Reading an antibody interface one mutation at a time

A tryptophan presents its broad ring just one helical turn beyond a pair of lysines in our target, a DUF3012 domain-containing protein from Sulfurovum. The binder is an antibody Fv. Every structure and binding effect described here is computed, and none is measured at the bench.

Target: MYRVLIACFLMYTTLHAAHCWQIRNEDKRHLCESKFEGKKSCWLIKENDMKAYCEATAEHKNSCWLIKENDLRQMCRAETGF

Starting Fv: VH: QVQLQESGAEVMKPGASVKISCKATGYTLTDHDLEWVKQRPGHGLEWIGEIDFPRDKTYYNEKFKGKATFTADTSSNTAYMQLSSLTSEDSAVYYCAREDEYNVYWGQGTTLTVSS VL: DIELTQSPATLSVTPGDSVSLSCRASQSVREYLHWYQQKSHESPRLLIKYISKSVSGIPSRFSGSGSGTDFTLSINSVETEDFGMYFCQQLRFNSSTFGGGTKLEIK

Computed backbone of the complex, before any changes:
């Protein structure tokens, strides 16, 4: 039944998301959460480079070019193809 | 600025299909998700689903699978929702909506009446 | 499925009163809760995002609080323009559920 499969998937994502909750830095926590709890977590990020990275990787927005720090910008482009 | 303009009210017979439009102005439709919401008196607001344009994916609430179909015409910056096999339970106001980090922008609503 | 239960269903007040509206979730929605106002024959209007974050153009008399499963929308000194319906929305896990609403009406 689809209900059993949906319940198992929700348990899996919740178990992975619990590791995000241990992250003390708020922006890093929301970046982690964007992968498991919802892409709109990116909008809670305050630091501009990290927000742009999150929006590109979780929302597929063409935002890697907004990242000022070179290494993060190149990681963003490699992961997304932007 | 950002505006969503929906098509006008519809009166339909049971068993028919209807296509409701949502024209975006002030932004490019395919840059953001677009959501559809149903509102019946006594049943509150129900999320129908979304078009995730950036990721090229469409998601439906299980309740509306087989009932609602989302499409878009990028040249006219317009999204569409088709409702099939109409019954009186489909009589409602239908909204399109778009969220960003600042706000949620709603269409004005399309009233659908399904009657014999 | 995450259910949102709003209470009371109807709240009758006089302008100038301060009120609190409740939204309870059947399971944790963490930070992913919005509040809306909807006046008769209008589209919903976002009031508060992510439990307690302000929205541009919304009077400061609206505030949100809570965590996990229990959330509150507070209106300090209700004005005549505030009468209407209020909904909470959860948006955890890239999906959405709305509460049944609270009607705020003039006494």
């Amino acid at each position: 039944m689809y209900r059993v499969l949906i319940a198992c998937f929700l348990m899996y994502t919740t178990l992975h998301a619990a590791h995000c909750w241990q992250i003390r830095n708020e922006d890093k926590r929301h970046l982690c959460e964007s992968k498991f709890e919802g892409k709109k977590s990116c909008w809670l990020i305050k630091e501009n480079d990290m927000k742009a990275y999150c929006e590109a990787t979780a929302e597929h927005k063409n935002s890697c070019w907004l990242i000022k720090e070179n290494d993060l910008r190149q990681m963003c482009r490699a992961e997304t193809g932007f | 600025q950002v505006q969503l303009q929906e098509s006008g009210a519809e009166v339909m017979k049971p068993g028919a299909s209807v296509k409701i439009s949502c024209k975006a102005t002030g932004y490019t439709l395919t840059d953001h998700d677009l959501e559809w919401v149903k509102q019946r008196p006594g049943h509150g607001l129900e999320w129908i689903g979304e078009i995730d344009f950036p990721r090229d994916k469409t998601y439906y609430n299980e309740k509306f699978k087989g009932k609602a179909t989302f499409t878009a015409d990028t040249s006219s910056n317009t999204a569409y929702m088709q409702l099939s096999s109409l019954t009186s339970e489909d009589s409602a106001v239908y909204y399109c909506a778009r969220e960003d980090e600042y706000n949620v922008y709603w269409g004005q609503g399309t009233t659908l009446t399904v009657s014999s | 499925d995450i259910e949102l239960t709003q209470s009371p269903a109807t709240l009758s007040v006089t302008p100038g009163d301060s009120v609190s509206l409740s939204c309870r979730a059947s399971q944790s929605v963490r930070e992913y809760l919005h509040w809306y106002q909807q006046k008769s024959h209008e589209s919903p209007r976002l009031l508060i995002k992510y439990i307690s974050k302000s929205v541009s153009g919304i009077p400061s008399r609206f505030s949100g609080s809570g965590s996990g499963t229990d959330f509150t929308l507070s209106i300090n000194s209700v004005e005549t323009e505030d009468f209407g319906m209020y909904f909470c929305q959860q948006l955890r896990f890239n999906s959405s559920t709305f509460g049944g609403g609270t009607k705020l009406e003039i006494k």

Numbering runs sequentially along each chain. Binder residues carry VH or VL, and unprefixed residues belong to the target. At the outset, acidic VH side chains face K39, K40 and that tryptophan, W43, while VL covers W21, E33, E37 and L44. Each trial alters the incumbent, the best design so far.

What does VH D52W + VL K53W do? The CDR-H2 aspartate forms a salt bridge with K39, and the CDR-L2 lysine lies against L44. Predicted affinity is essentially unchanged. The tryptophans rest on G38 and L44, respectively, so new packing may offset the lost bridge. The incumbent stays.

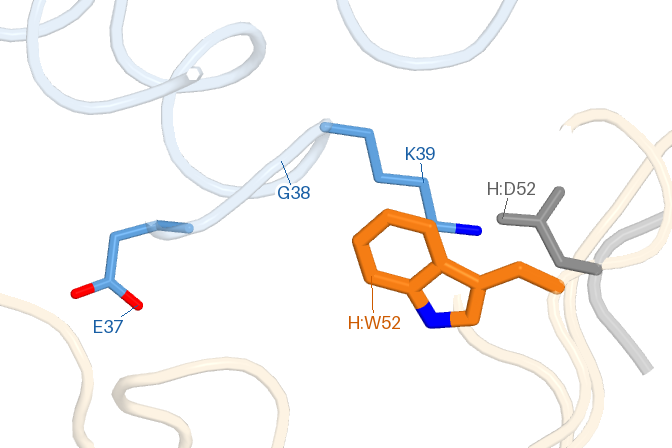
VH D52W near target E37, G38 and K39, with the old side chain gray, the new one orange and the target blue. These views use one predicted model apiece and draw its polar contacts as dashes; only those that persist from model to model count as bonds in the text.

How about VH D31T, in CDR-H1, where the aspartate only grazes K61? The prediction is level, and the mutation is dropped. Threonine is just as peripheral, which suggests the charge contributes little.

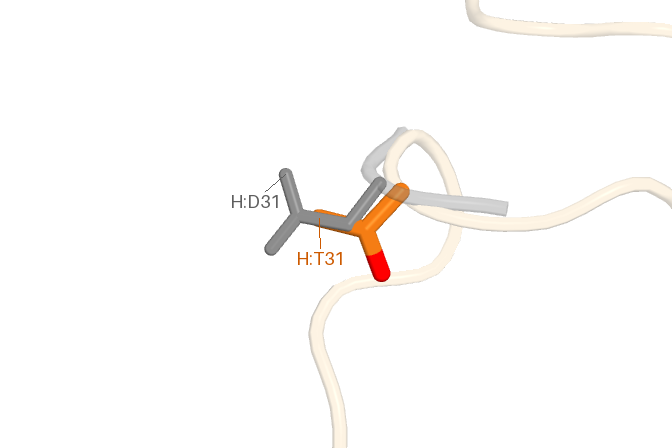
VH D31T, with no target residue near enough to draw.

Does a larger side chain at that marginal contact, VH D31Y, change anything? Predicted affinity again holds steady. Even tyrosine merely brushes K61, and the aspartate remains.

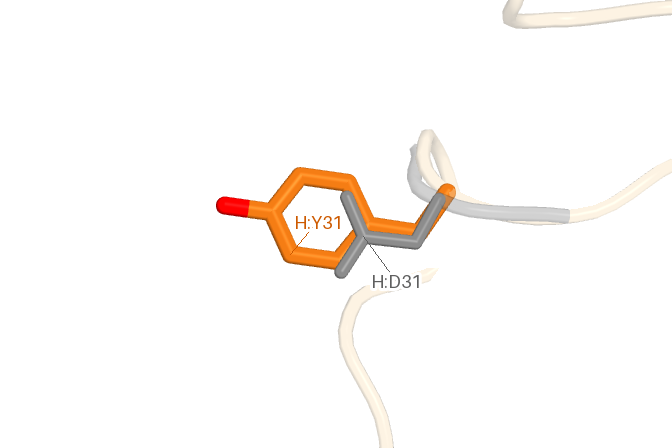
VH D31Y, with no target residue within drawing range.

What follows from VL Y50S + VL K53E? Both original CDR-L2 residues pack against L44, and the tyrosine also hydrogen-bonds to the K40 backbone. The variant is predicted to bind more weakly. Neither replacement makes much contact with L44, and the hydrogen bond disappears. Serine is probably too short to do the ring's work, though the charge reversal may contribute.

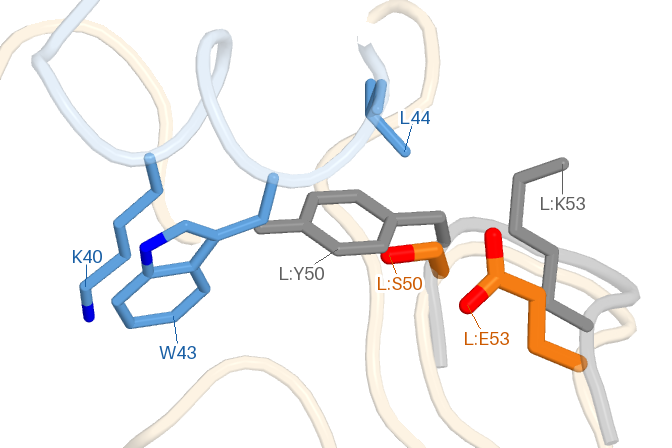
VL Y50S + VL K53E beside target K40, W43 and L44.

Where does VL K53N + VL L91I lead? The lysine rests on L44, while the CDR-L3 leucine hardly reaches K40. The prediction is a draw, so the incumbent stands. Asparagine largely lets go of L44 while isoleucine settles against K40, perhaps an even exchange.

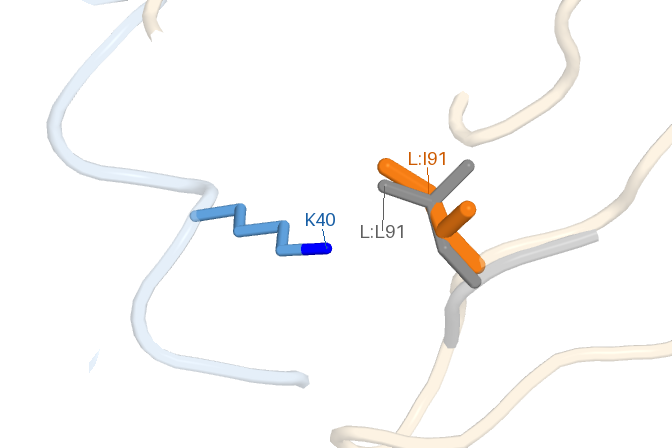
VL L91I beside target K40.

And VL L91R + VL R92K? The leucine skims K40, and the arginine makes a salt bridge with E37. Predicted affinity stays about the same, and neither is kept. The new arginine packs against K40 despite their like charges, the lysine loses the E37 bridge, and VH E35 and VH E50 lose their bridges too. These contacts do not explain the tie.

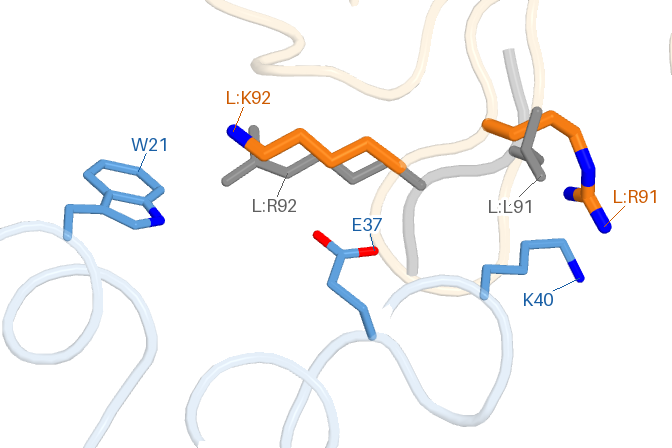
VL L91R + VL R92K with target W21, E37 and K40.

What about VL Y32N + VL R92K? The CDR-L1 tyrosine hydrogen-bonds to E33 and S41 and packs against E37 and S41, while the arginine pairs with E37. This variant comes out behind in the prediction. Lysine keeps the salt bridge this time, but asparagine only brushes E37. Since VL R92K was tolerated in the previous pair, the missing tyrosine is the likelier cause.

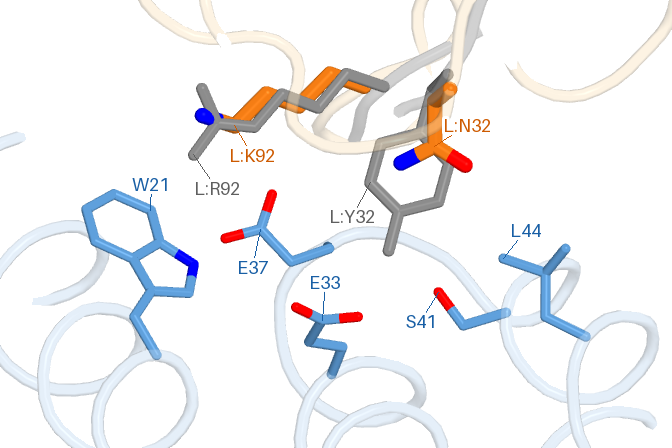
VL Y32N + VL R92K among target W21, E33, E37, S41 and L44.

How does VL L33F + VL L91I fare? The first leucine, in CDR-L1, has no lasting target contact, and the second scarcely meets K40. Predicted affinity rises, and this becomes the incumbent. Isoleucine packs against K40, and VL E31 now leans on H30. Phenylalanine makes no steady contact but might reposition its loop. VL L91I appeared earlier in a tie, so neither mutation can claim sole credit.

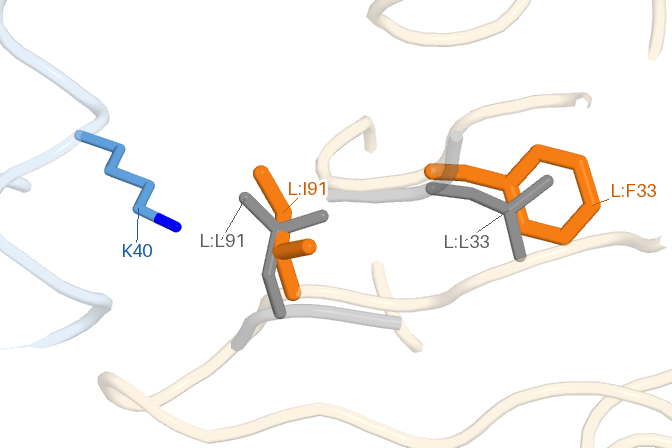
VL L33F + VL L91I, with target K40.

What happens with VH R55M + VL F93K? The CDR-H2 arginine hydrogen-bonds to the A58 backbone and lies against E59. The CDR-L3 phenylalanine packs on E37, sharing a backbone hydrogen bond with it. The pair comes out ahead in the prediction and is carried forward. Methionine covers E59 and H60, while lysine retains packing and a backbone hydrogen bond at E37. VL Y32 and VL I91 gain contacts with K40, and VL R92 with E37. That closer VL fit may outweigh the salt bridges lost by VH E35, VH E50 and VH D52.

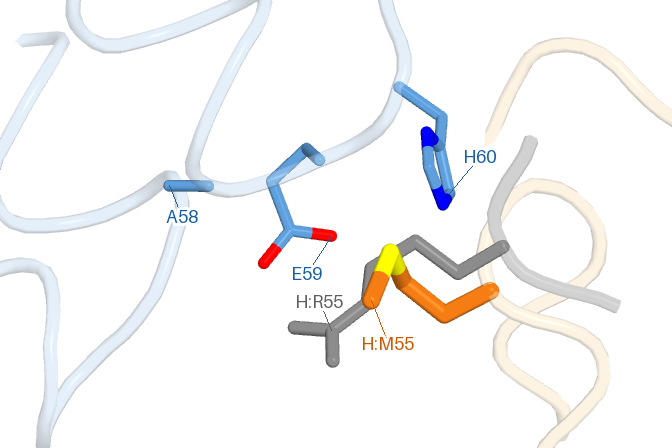
VH R55M against target A58, E59 and H60.

What if a ring returns, through VL K93Y, where lysine lies along E37? Predicted affinity falls sharply. Tyrosine still contacts E37 and those VH salt bridges reappear, but the VL contacts just gained vanish. Apparently the fit around K40 and E37 matters more than those bridges, and a flexible, positive side chain may suit it better than a ring.

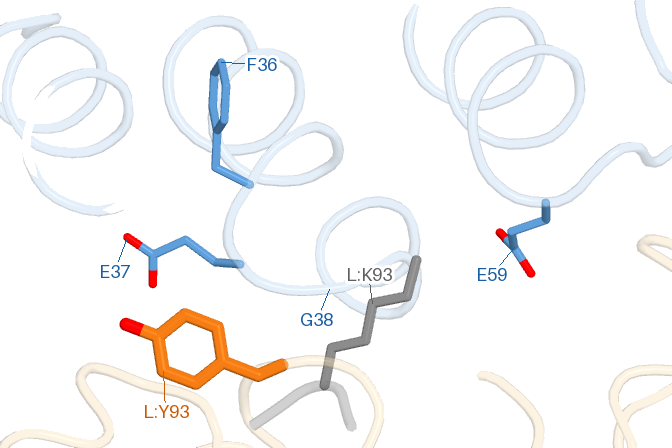
VL K93Y near target F36, E37, G38 and E59.

How do VL R30F + VL K93L compare? The CDR-L1 arginine packs against W21 and bridges to E33, though it sits near the positive R29, and the lysine touches E37. The model predicts weaker binding. Phenylalanine keeps the W21 contact, and leucine holds E37 while reaching F36. The E33 bridge is gone, however, and losing positive charge beside these glutamates plausibly hurts.

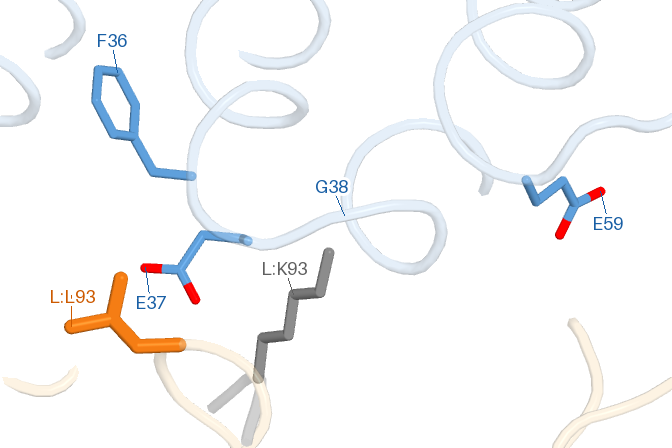
VL K93L near target F36, E37, G38 and E59.

What does VL R30T alone reveal about the arginine spanning W21 and E33? The variant is predicted to bind much more weakly. Threonine touches E37 instead, the Fv shifts on the target, and VL Y32 loses its hydrogen bonds. New VH salt bridges fail to compensate. The arginine's reach and charge seem to hold this loop in register.

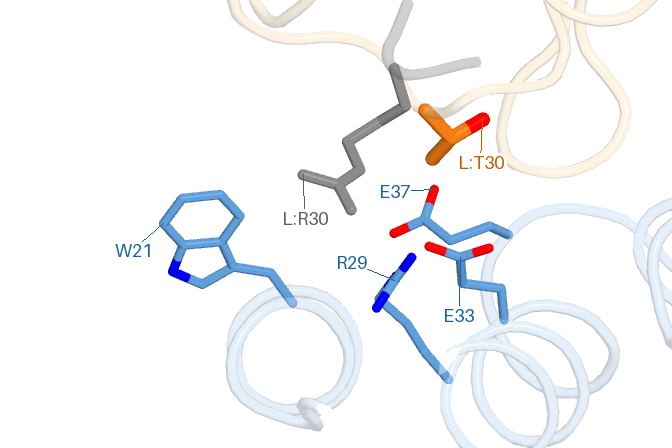
VL R30T with target W21, R29, E33 and E37.

Where does VH D33Q + VL R30Y land? The CDR-H1 aspartate bridges to K39 but lies near the negative E59, and the arginine contacts W21 and E33. It lands behind the incumbent in the prediction. Glutamine hydrogen-bonds to K39 and tyrosine to W21, yet both salt bridges go, as does the bond from VL Y50 to K40. Engaging W21 without E33 may be insufficient.

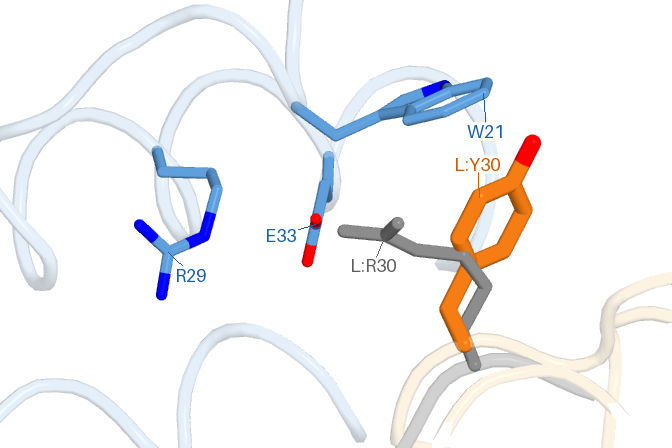
VL R30Y with target W21, R29 and E33.

What of VH D52R + VL R30F? The aspartate now sits near E59 without a salt bridge, while the arginine still joins W21 and E33. Predicted affinity falls. The new arginine finds no steady partner, phenylalanine touches only W21, and VL Y50 again loses its hydrogen bond. The missing E33 bridge is a recurring suspect, though either mutation could contribute.

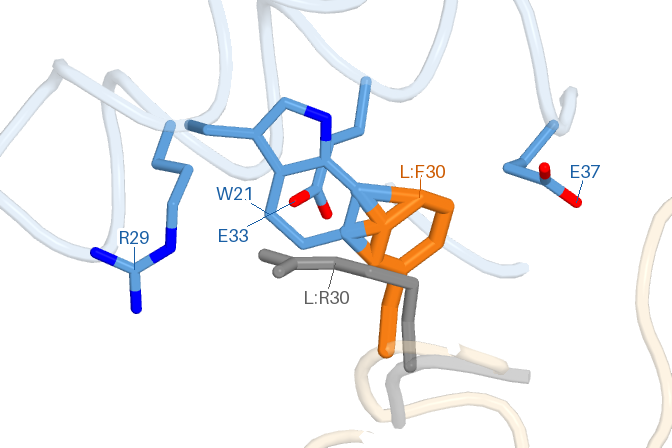
VL R30F with target W21, R29, E33 and E37.

What does VH D33S do to the aspartate between K39 and E59? The variant is predicted to bind more tightly and becomes the incumbent. Serine hydrogen-bonds to K39, VH E50 and VH D52 regain their bridges to it, and VH M55 reaches A58. A small neutral residue probably eases repulsion from E59 and lets neighboring acids serve K39. Glutamine also removed the charge, but its accompanying mutation may have masked any benefit.

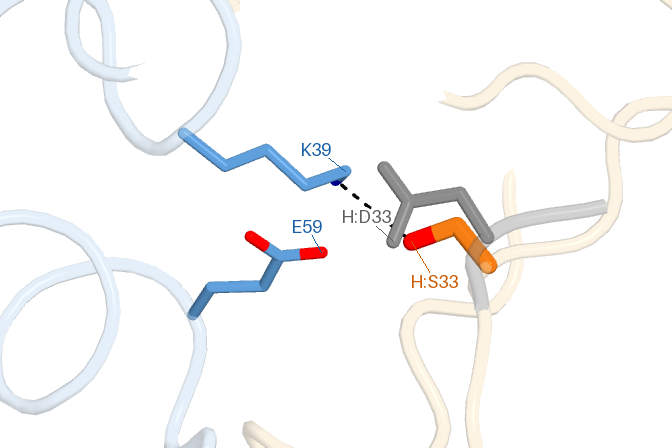
VH D33S beside target K39 and E59.

How about VH D100A + VL Y32G? The CDR-H3 aspartate just grazes W43, whereas the tyrosine engages E33, E37 and S41. The pair comes out far behind in the prediction. Alanine remains marginal, glycine has no steady contact, and VL R92 and VL K93 loosen on E37. Removing the ring probably undermines its neighbors too.

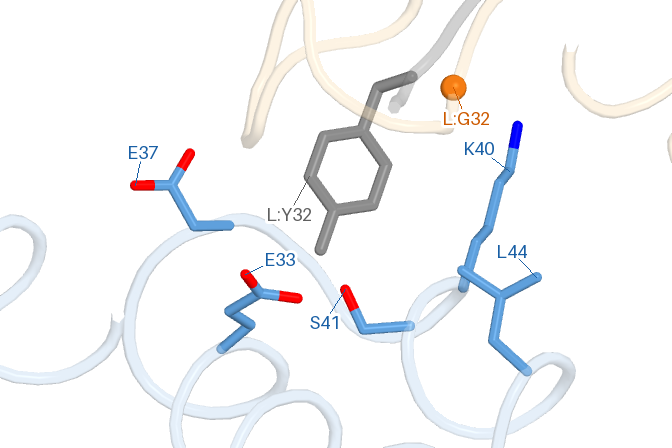
VL Y32G amid target E33, E37, K40, S41 and L44.

And what comes of VL Y32W + VL Y50P? The first tyrosine hydrogen-bonds to E33 and S41, and the second bonds to the K40 backbone and covers L44. Predicted affinity falls steeply. Tryptophan packs against K40, S41 and L44 without those hydrogen bonds, proline makes no lasting contact, and VL R30 leaves W21. Bulk seemingly cannot replace well-placed hydroxyls, though proline may also distort its loop.

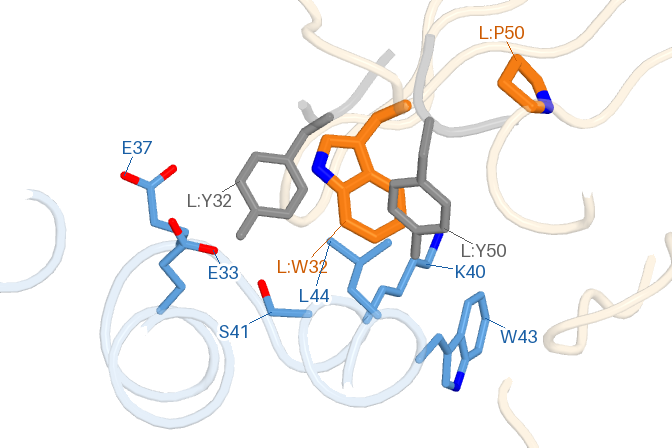
VL Y32W + VL Y50P among target E33, E37, K40, S41, W43 and L44.

The best design overall carries VH D33S + VH R55M + VL L33F + VL L91I + VL F93K. It is predicted to bind far more tightly than the starting Fv, with a confidently modelled interface.

Final Fv: VH: QVQLQESGAEVMKPGASVKISCKATGYTLTDHSLEWVKQRPGHGLEWIGEIDFPMDKTYYNEKFKGKATFTADTSSNTAYMQLSSLTSEDSAVYYCAREDEYNVYWGQGTTLTVSS VL: DIELTQSPATLSVTPGDSVSLSCRASQSVREYFHWYQQKSHESPRLLIKYISKSVSGIPSRFSGSGSGTDFTLSINSVETEDFGMYFCQQIRKNSSTFGGGTKLEIK

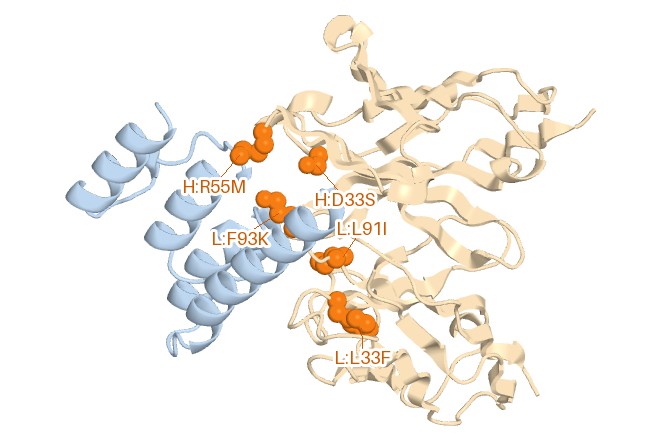
The final complex, with the target pale blue, the binder pale orange and mutated side chains as orange spheres.

So what does this target want? On VL, the predictions favor arginine at position 30 to span W21 and E33, and tyrosines at 32 and 50 to combine packing with hydrogen bonds to E33, S41 and the K40 backbone. They favor positive side chains at VL 92 and 93 beside E37, and isoleucine at VL 91 against K40, together with phenylalanine at VL 33.

On VH, they favor a small, neutral hydrogen-bonding residue at 33, leaving VH E50 and VH D52 to pair with K39. Methionine at VH 55 covers A58 through H60, although it was only tried in combination. VH E99 and VH E101, never varied, rest on W43 and bridge to K40 and K51. VH 31 appears to offer little.

The predictions argue against stripping the VL tyrosines, replacing VL R30, putting tyrosine at VL 93 or placing an acid at VH 33 near E59. They also warn against chasing VH salt bridges at the expense of the VL fit around E33, E37 and K40.